Engineer: Alanine, recurring along one helix, marks this site on the tail completion protein. The binder is a nanobody, with residues numbered sequentially along each chain, not by an antibody scheme.

Target: MAGTSRDTKALVMAALAAALPSTEVVSTVPYANGDPPDPLVLVIATGGQGQHHRVLSTGQVTIDSFAPTTGQAMRLALRVDAVINALVAGHDWPVTKVTGNAPAESPDPTITAARATATYQITTRNQP

Starting nanobody: ELQLVESGGGLVQAGGSLTVSCAASGFTISDYAMGWSRQAPGKERELVAAILSNGFILYADTVKGRFTISRDNAKNTLYLQMNSLKPEDTAMYYCAKYVVSEGRVTTYWGQGTQVTVSG

Backbone model:
Amino acid sequence: MAGTSRDTKALVMAALAAALPSTEVVSTVPYANGDPPDPLVLVIATGGQGQHHRVLSTGQVTIDSFAPTTGQAMRLALRVDAVINALVAGHDWPVTKVTGNAPAESPDPTITAARATATYQITTRNQP
Amino acid sequence: ELQLVESGGGLVQAGGSLTVSCAASGFTISDYAMGWSRQAPGKERELVAAILSNGFILYADTVKGRFTISRDNAKNTLYLQMNSLKPEDTAMYYCAKYVVSEGRVTTYWGQGTQVTVSG
Repeated sequence: MAGTSRDTKALVMAALAAALPSTEVVSTVPYANGDPPDPLVLVIATGGQGQHHRVLSTGQVTIDSFAPTTGQAMRLALRVDAVINALVAGHDWPVTKVTGNAPAESPDPTITAARATATYQITTRNQP
Repeated sequence: ELQLVESGGGLVQAGGSLTVSCAASGFTISDYAMGWSRQAPGKERELVAAILSNGFILYADTVKGRFTISRDNAKNTLYLQMNSLKPEDTAMYYCAKYVVSEGRVTTYWGQGTQVTVSG
């Protein structure tokens, strides 16, 4: 997929799936039919500045990590955090900046699985 | 029809080098995130290296500095050059294609090629 702010979610999902092969990575919430399967990572595009200065785009993703216990969910979220922060690479890579919050426990009272969440702003160079 | 065919595995002495290849057909490898994962007996499959569609490369910490992922778009082939091999690198090595579609990632795996490092 071509790298633009529109592709930020897809890039994040592919990176997470590669790094976490035992974990399902999704962008739609499956637990409308019950608790999410564990371990699971949900990636949601949540906005961002969009295209700016004609050469950069900033997208925002919110990433939820689900597991049976809060400790397990936080450990999964910390693995996610490591992957996302590693996306800032050398000069041939279009991701120029990653910022975000440390992962935090974020229980959902409607499900029994534990959840941890973090939000990241990812800035990329636009495609020519 | 989509195919991923790994080759180049074998027995190698500790400290040695080996290159494994993944010939892809049915799609253009530069359009997708591609990777190498490995699975040792009794262990979960783990990432070794990935190259994303935009060229970003990920390595597992255990292989950084020793392994190099690359692709040859003209041959539609993914490579993993493994140097300074250790017995703990012994595993079945799988080529992977990652497809993001319809709110999920679908992973397509090759059959694997065995790498055995004796020391």

What happens when the binder's Val105 goes to Ala?

Analyst: Every structure and outcome here is predicted, and none is measured. Val105, in CDR3, lies against the target's Met13, Ala17 and Val25, and shares a backbone hydrogen bond with Val25. The modelled interface improves, making this variant the working design. Ala105 keeps the bond and the Val25 contact, so a smaller side chain may let the backbones pair more comfortably.

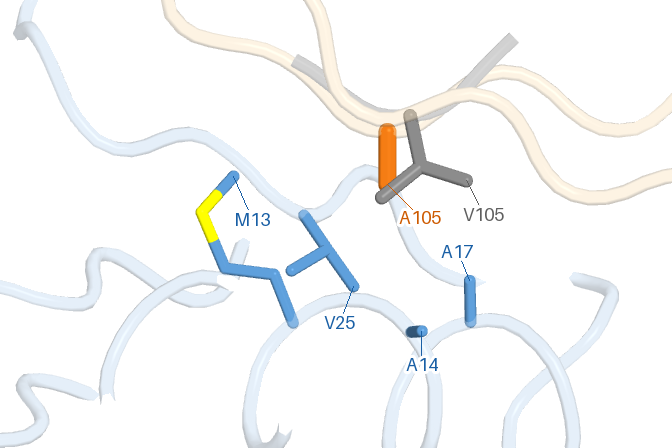
Val105 to Ala near target Met13, Ala17 and Val25, with the old side chain gray, the new one orange and target residues blue. These views use one predicted model apiece and draw its polar contacts as dashes; some don't hold up in repeat predictions, and the text doesn't count them.

Engineer: What about Gly55 to Arg with Tyr98 to Asp?

Analyst: Gly55, in CDR2, grazes target Trp93, while Tyr98, in CDR3, covers target Ala17 and Ala18. The pair is computed to be strongly unfavorable and is dropped. No reliable binding arrangement emerges. Burying a charge against alanines could be costly, but either substitution may be responsible.

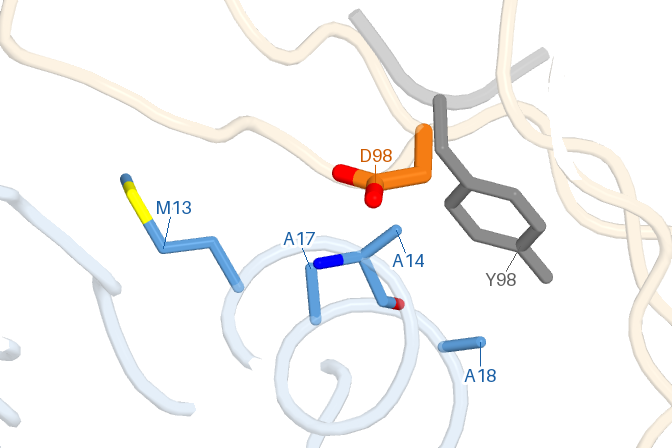
Tyr98 to Asp near target Ala17 and Ala18.

Engineer: And Val100 to Asn with Arg104 to Trp, both in CDR3?

Analyst: Val100 rests on target Ala10, Met13 and Ala14. Arg104 forms a salt bridge with target Glu24 and leans on Val26. This variant is expected to be a much weaker binder, and its placement is uncertain. It puts a polar amide on a nonpolar patch and removes a charge pair, and both could matter.

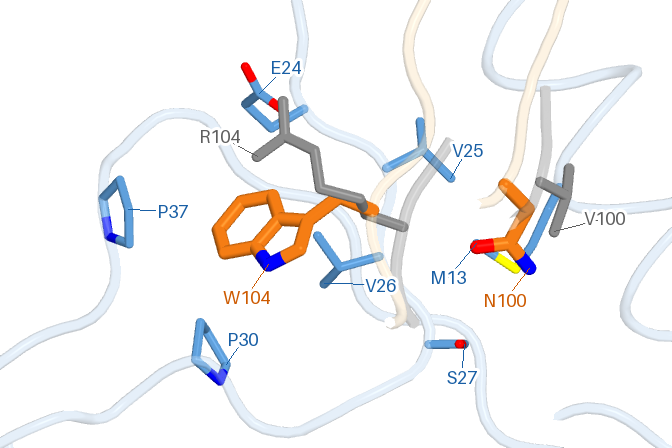
Val100 to Asn and Arg104 to Trp near target Met13, Glu24 and Val26.

Engineer: How does Ala105 to Met fare?

Analyst: Ala105 touches target Val25 and pairs with its backbone. The modelled interface deteriorates sharply, leaving no dependable pose. Methionine is probably too long to fit where the chains run so close.

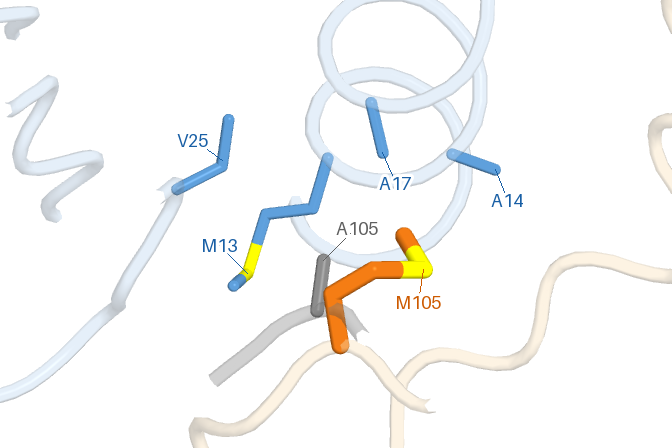
Ala105 to Met near target Met13, Ala17 and Val25.

Engineer: What does Arg104 to Leu do?

Analyst: It replaces the arginine that reaches target Glu24 and Val26. The substitution is computed to be unfavorable, so arginine stays. Leucine still touches Glu24 but cannot form the salt bridge, and the Val26 contact disappears. Those losses likely explain the result.

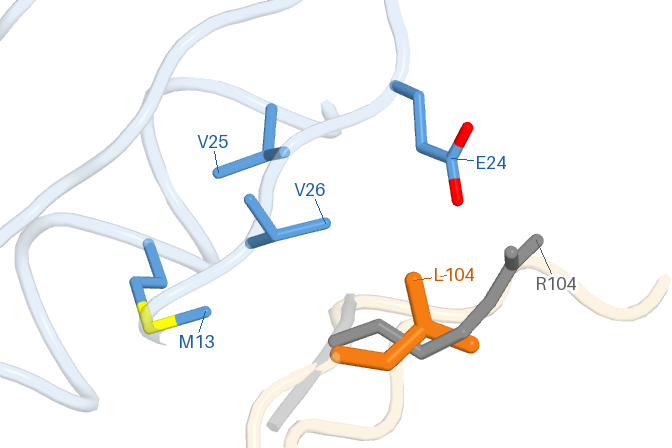
Arg104 to Leu near target Glu24 and Val26.

Engineer: And Tyr98 to Asn?

Analyst: The tyrosine lies over Ala17 and Ala18 on the target helix. A much weaker binder is expected. Asn98 reaches both alanines, but the binder's framework Leu47 loses target Ala18, and its Leu52 loses target Leu11. The broad ring may help seat the surrounding nonpolar surface in a way a small amide cannot.

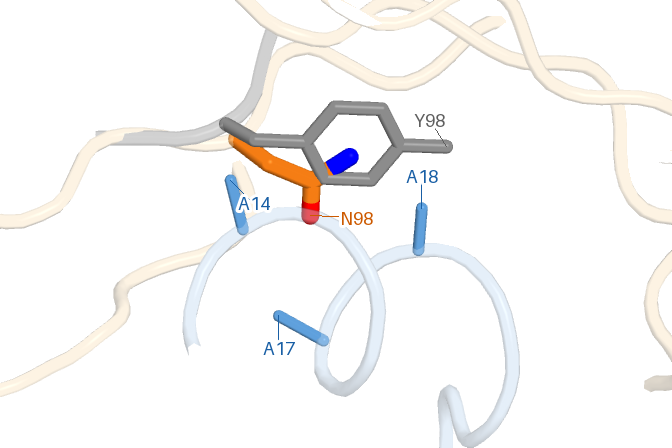
Tyr98 to Asn near target Ala17 and Ala18.

Engineer: What about Leu58 to Ile, in CDR2?

Analyst: Leu58 sits against target Ala15. The modelled interface deteriorates, and leucine is retained. Isoleucine only brushes Ala15, suggesting that branching nearer the backbone suits this spot less well, despite similar size and chemistry.

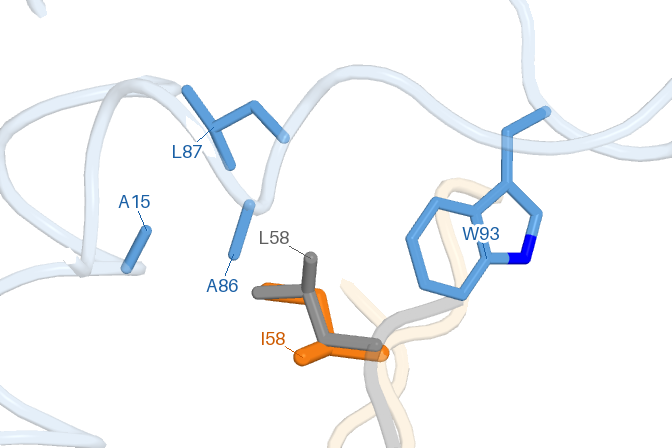
Leu58 to Ile near target Ala15, Ala86 and Leu87.

Engineer: How about Phe56 to Tyr with Gly103 to Thr?

Analyst: Phe56, in CDR2, starts out on target Ala86 and Leu87, but in the working design it just skims Trp93 and Pro94. Gly103, in CDR3, pairs backbones with target Ser27. The combination is computed to be favorable, and both substitutions are carried forward. Tyr56 meets target Leu11, Pro94 and Val95. Thr103 keeps the backbone bond, and binder Glu102 gains a backbone hydrogen bond to Ser27. This variant alone cannot apportion the credit.

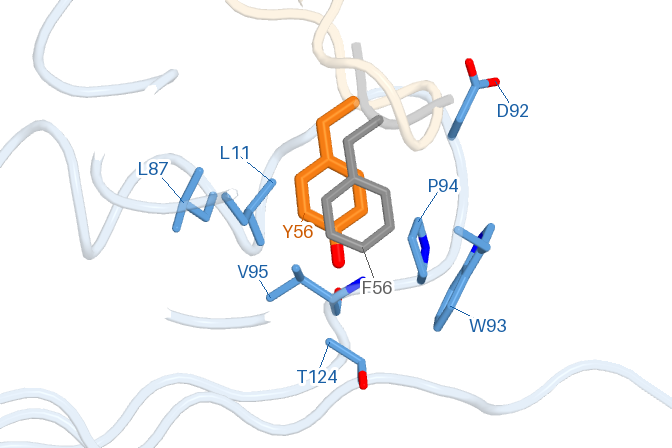
Phe56 to Tyr near target Leu11, Pro94 and Val95.

Engineer: What if Thr103 goes back to Gly, with Tyr56 in place?

Analyst: Thr103 holds target Ser27 through its backbone. The reversion is expected to be a weaker binder, so threonine contributes and stays. Glycine makes the same bond, but the one from binder Glu102 is lost. Threonine, being less flexible, may hold the loop in a shape that allows both.

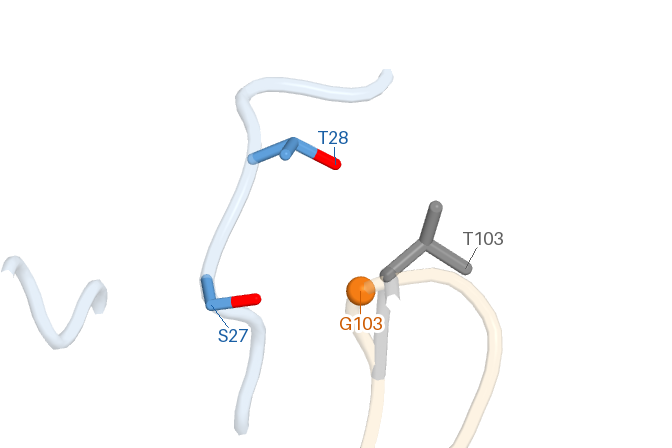
Thr103 to Gly near target Ser27 and Thr28.

Engineer: And Asn54 to Thr?

Analyst: This CDR2 asparagine touches target Pro94. The modelled interface is about as good as before, and the working design keeps Asn54. Threonine contacts target Trp93 as well as Pro94, with no evident benefit.

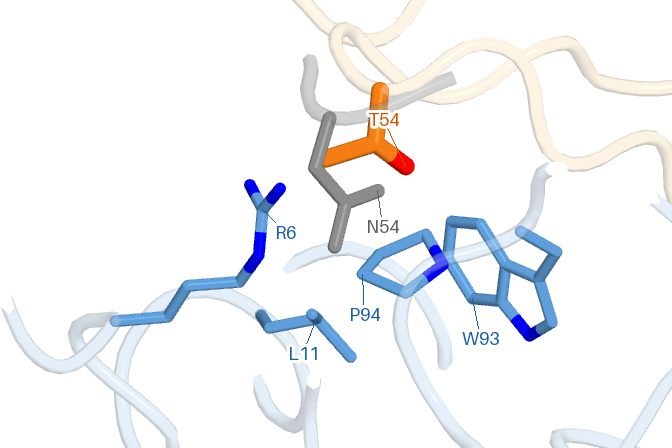
Asn54 to Thr near target Trp93 and Pro94.

Engineer: What comes of Val100 to Met?

Analyst: Val100 nestles among target Ala10, Met13 and Ala14. The substitution is computed to be highly unfavorable, and the binder cannot be placed with confidence. Both residues are nonpolar, so the likely problem is length, with the helix leaving room only for something compact.

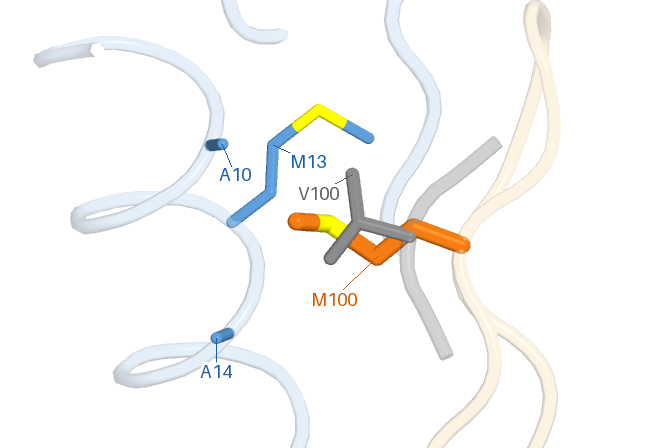
Val100 to Met near target Ala10, Met13 and Ala14.

Engineer: And Ala50 to Phe with Leu58 to Gly, both in CDR2?

Analyst: Ala50 hardly reaches target Ala18, while Leu58 rests on target Ala15. The modelled interface deteriorates, and neither substitution is kept. Phe50 covers target Ala18 and Ala19, and binder Tyr56 gains target Ala86, but Gly58 makes no lasting contact. Binder Ala105 also loses its packing against target Val25, as does framework Trp109 against target Pro21. The added ring, the missing leucine or both may shift the binder.

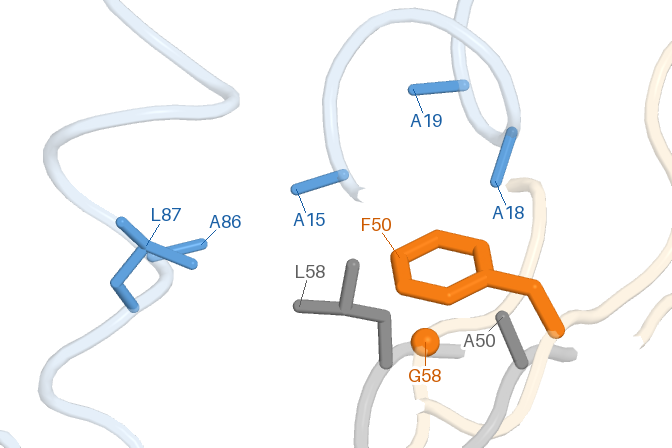
Ala50 to Phe and Leu58 to Gly near target Ala15, Ala18 and Ala19.

Engineer: What does Ser101 to Asp do?

Analyst: Ser101, in CDR3, has only a glancing contact with target Ser27. Predicted binding is essentially unchanged, and serine stays. Aspartate is just as peripheral, which probably explains why its charge matters little.

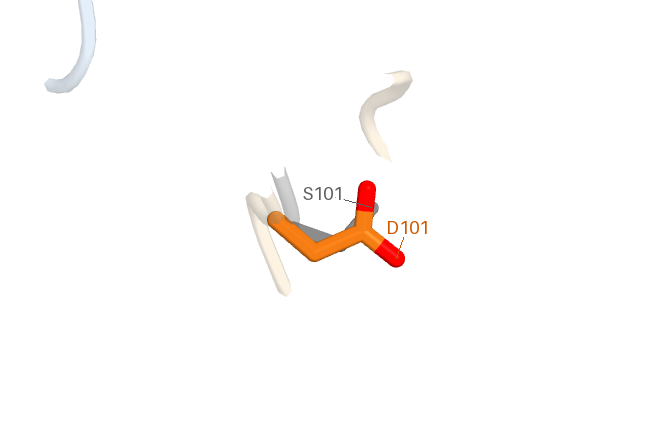
Ser101 to Asp, with no target residue close enough to be drawn.

Engineer: And Tyr56 to Val?

Analyst: Tyr56 lies against target Leu11, Pro94 and Val95. This variant is expected to be a much stronger binder and becomes the working design. Val56 keeps Pro94 and Val95 and trades Leu11 for Leu87, while binder Leu58 gains target Ala86. A compact, branched side chain seems to fit this nonpolar patch better than a ring, perhaps letting its neighbor settle closer.

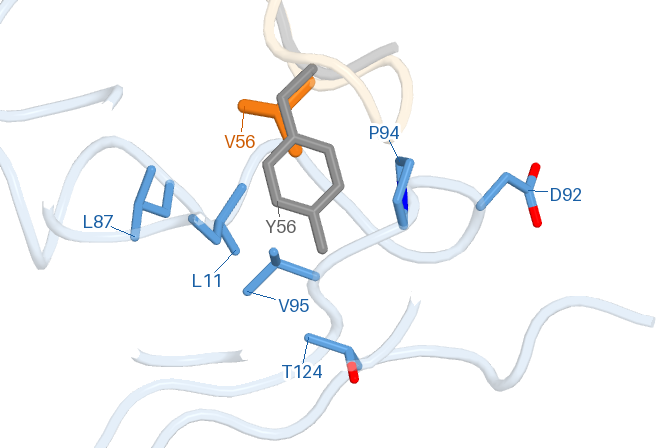
Tyr56 to Val near target Leu11, Leu87, Pro94 and Val95.

Engineer: How about Asp31 to Ser with Tyr98 to Ser?

Analyst: Asp31, in CDR1, has no consistent target contact, and Tyr98 covers target Ala17 and Ala18. The modelled interface deteriorates greatly. Ser31 remains uninvolved, Ser98 hydrogen-bonds to the Ala18 backbone, and binder Arg45 gains a backbone hydrogen bond to target Ser22. However, binder Leu47 loses target Ala18, and Leu52 loses target Leu11 and Ala14. The resemblance to Asn98 points to the missing ring, though this pair does not isolate it.

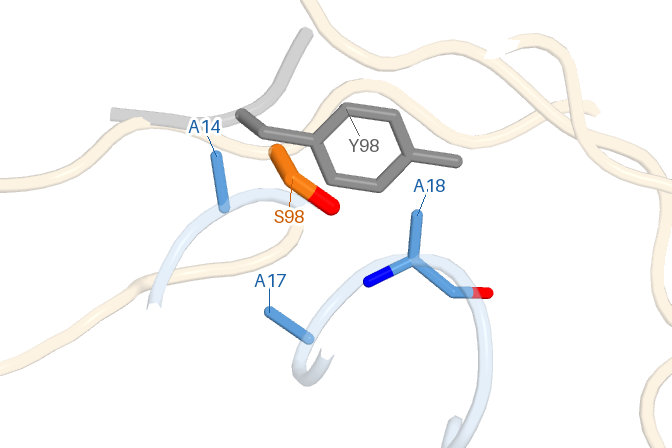
Tyr98 to Ser near target Ala14, Ala17 and Ala18.

Engineer: What about Ala105 to Tyr?

Analyst: Ala105 still sits against target Val25, bonded backbone to backbone. The substitution is computed to be very unfavorable and yields no trustworthy pose. As with methionine, crowding is the likely cause.

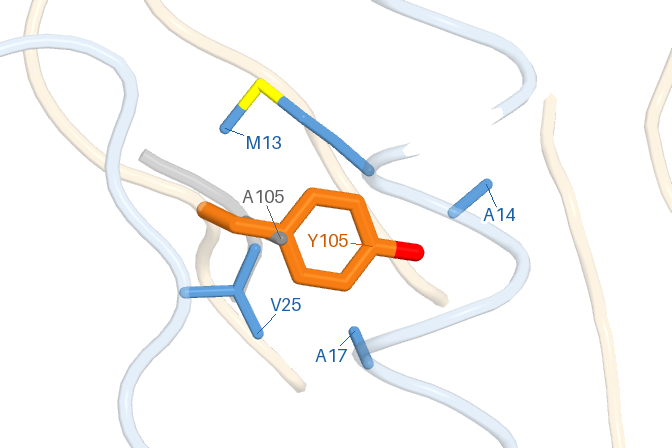
Ala105 to Tyr near target Met13, Ala17 and Val25.

Engineer: Which design comes out best overall?

Analyst: The one carrying Phe56 to Val, Gly103 to Thr and Val105 to Ala. It is expected to be a much stronger binder than the starting nanobody, and its interface is confidently predicted.

Final nanobody: ELQLVESGGGLVQAGGSLTVSCAASGFTISDYAMGWSRQAPGKERELVAAILSNGVILYADTVKGRFTISRDNAKNTLYLQMNSLKPEDTAMYYCAKYVVSETRATTYWGQGTQVTVSG

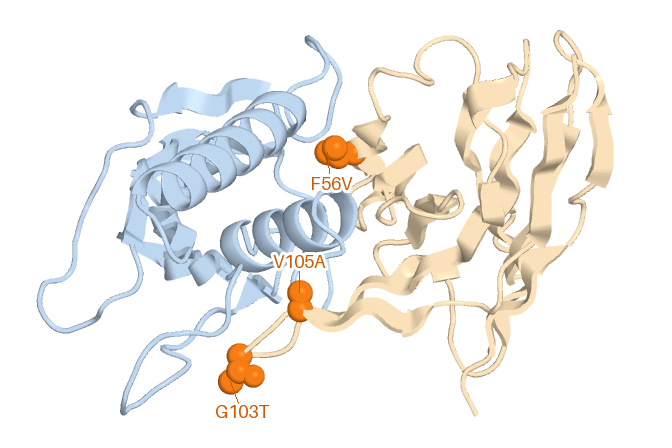
The final complex, with the target pale blue, the binder pale orange and side chains that differ from the start as orange spheres.

Engineer: So what does this target want from a binder?

Analyst: The predictions favor a close nonpolar fit over its alanine-rich helix, supplied by the binder's Leu47, Leu52 and Leu58, the ring of Tyr98 and a compact Val100. Beside that, they prefer a small, branched Val56 against target Leu87, Pro94 and Val95.

Along the target stretch from Glu24 to Ser27, they favor backbone hydrogen bonds from CDR3, with threonine over glycine at binder position 103, a positively charged Arg104 facing Glu24, and a small Ala105. Binder positions 54 and 101 tolerate the substitutions tried. The predictions argue against long or bulky side chains at 100 and 105, small polar ones at 98, and giving up Leu58 or the salt bridge.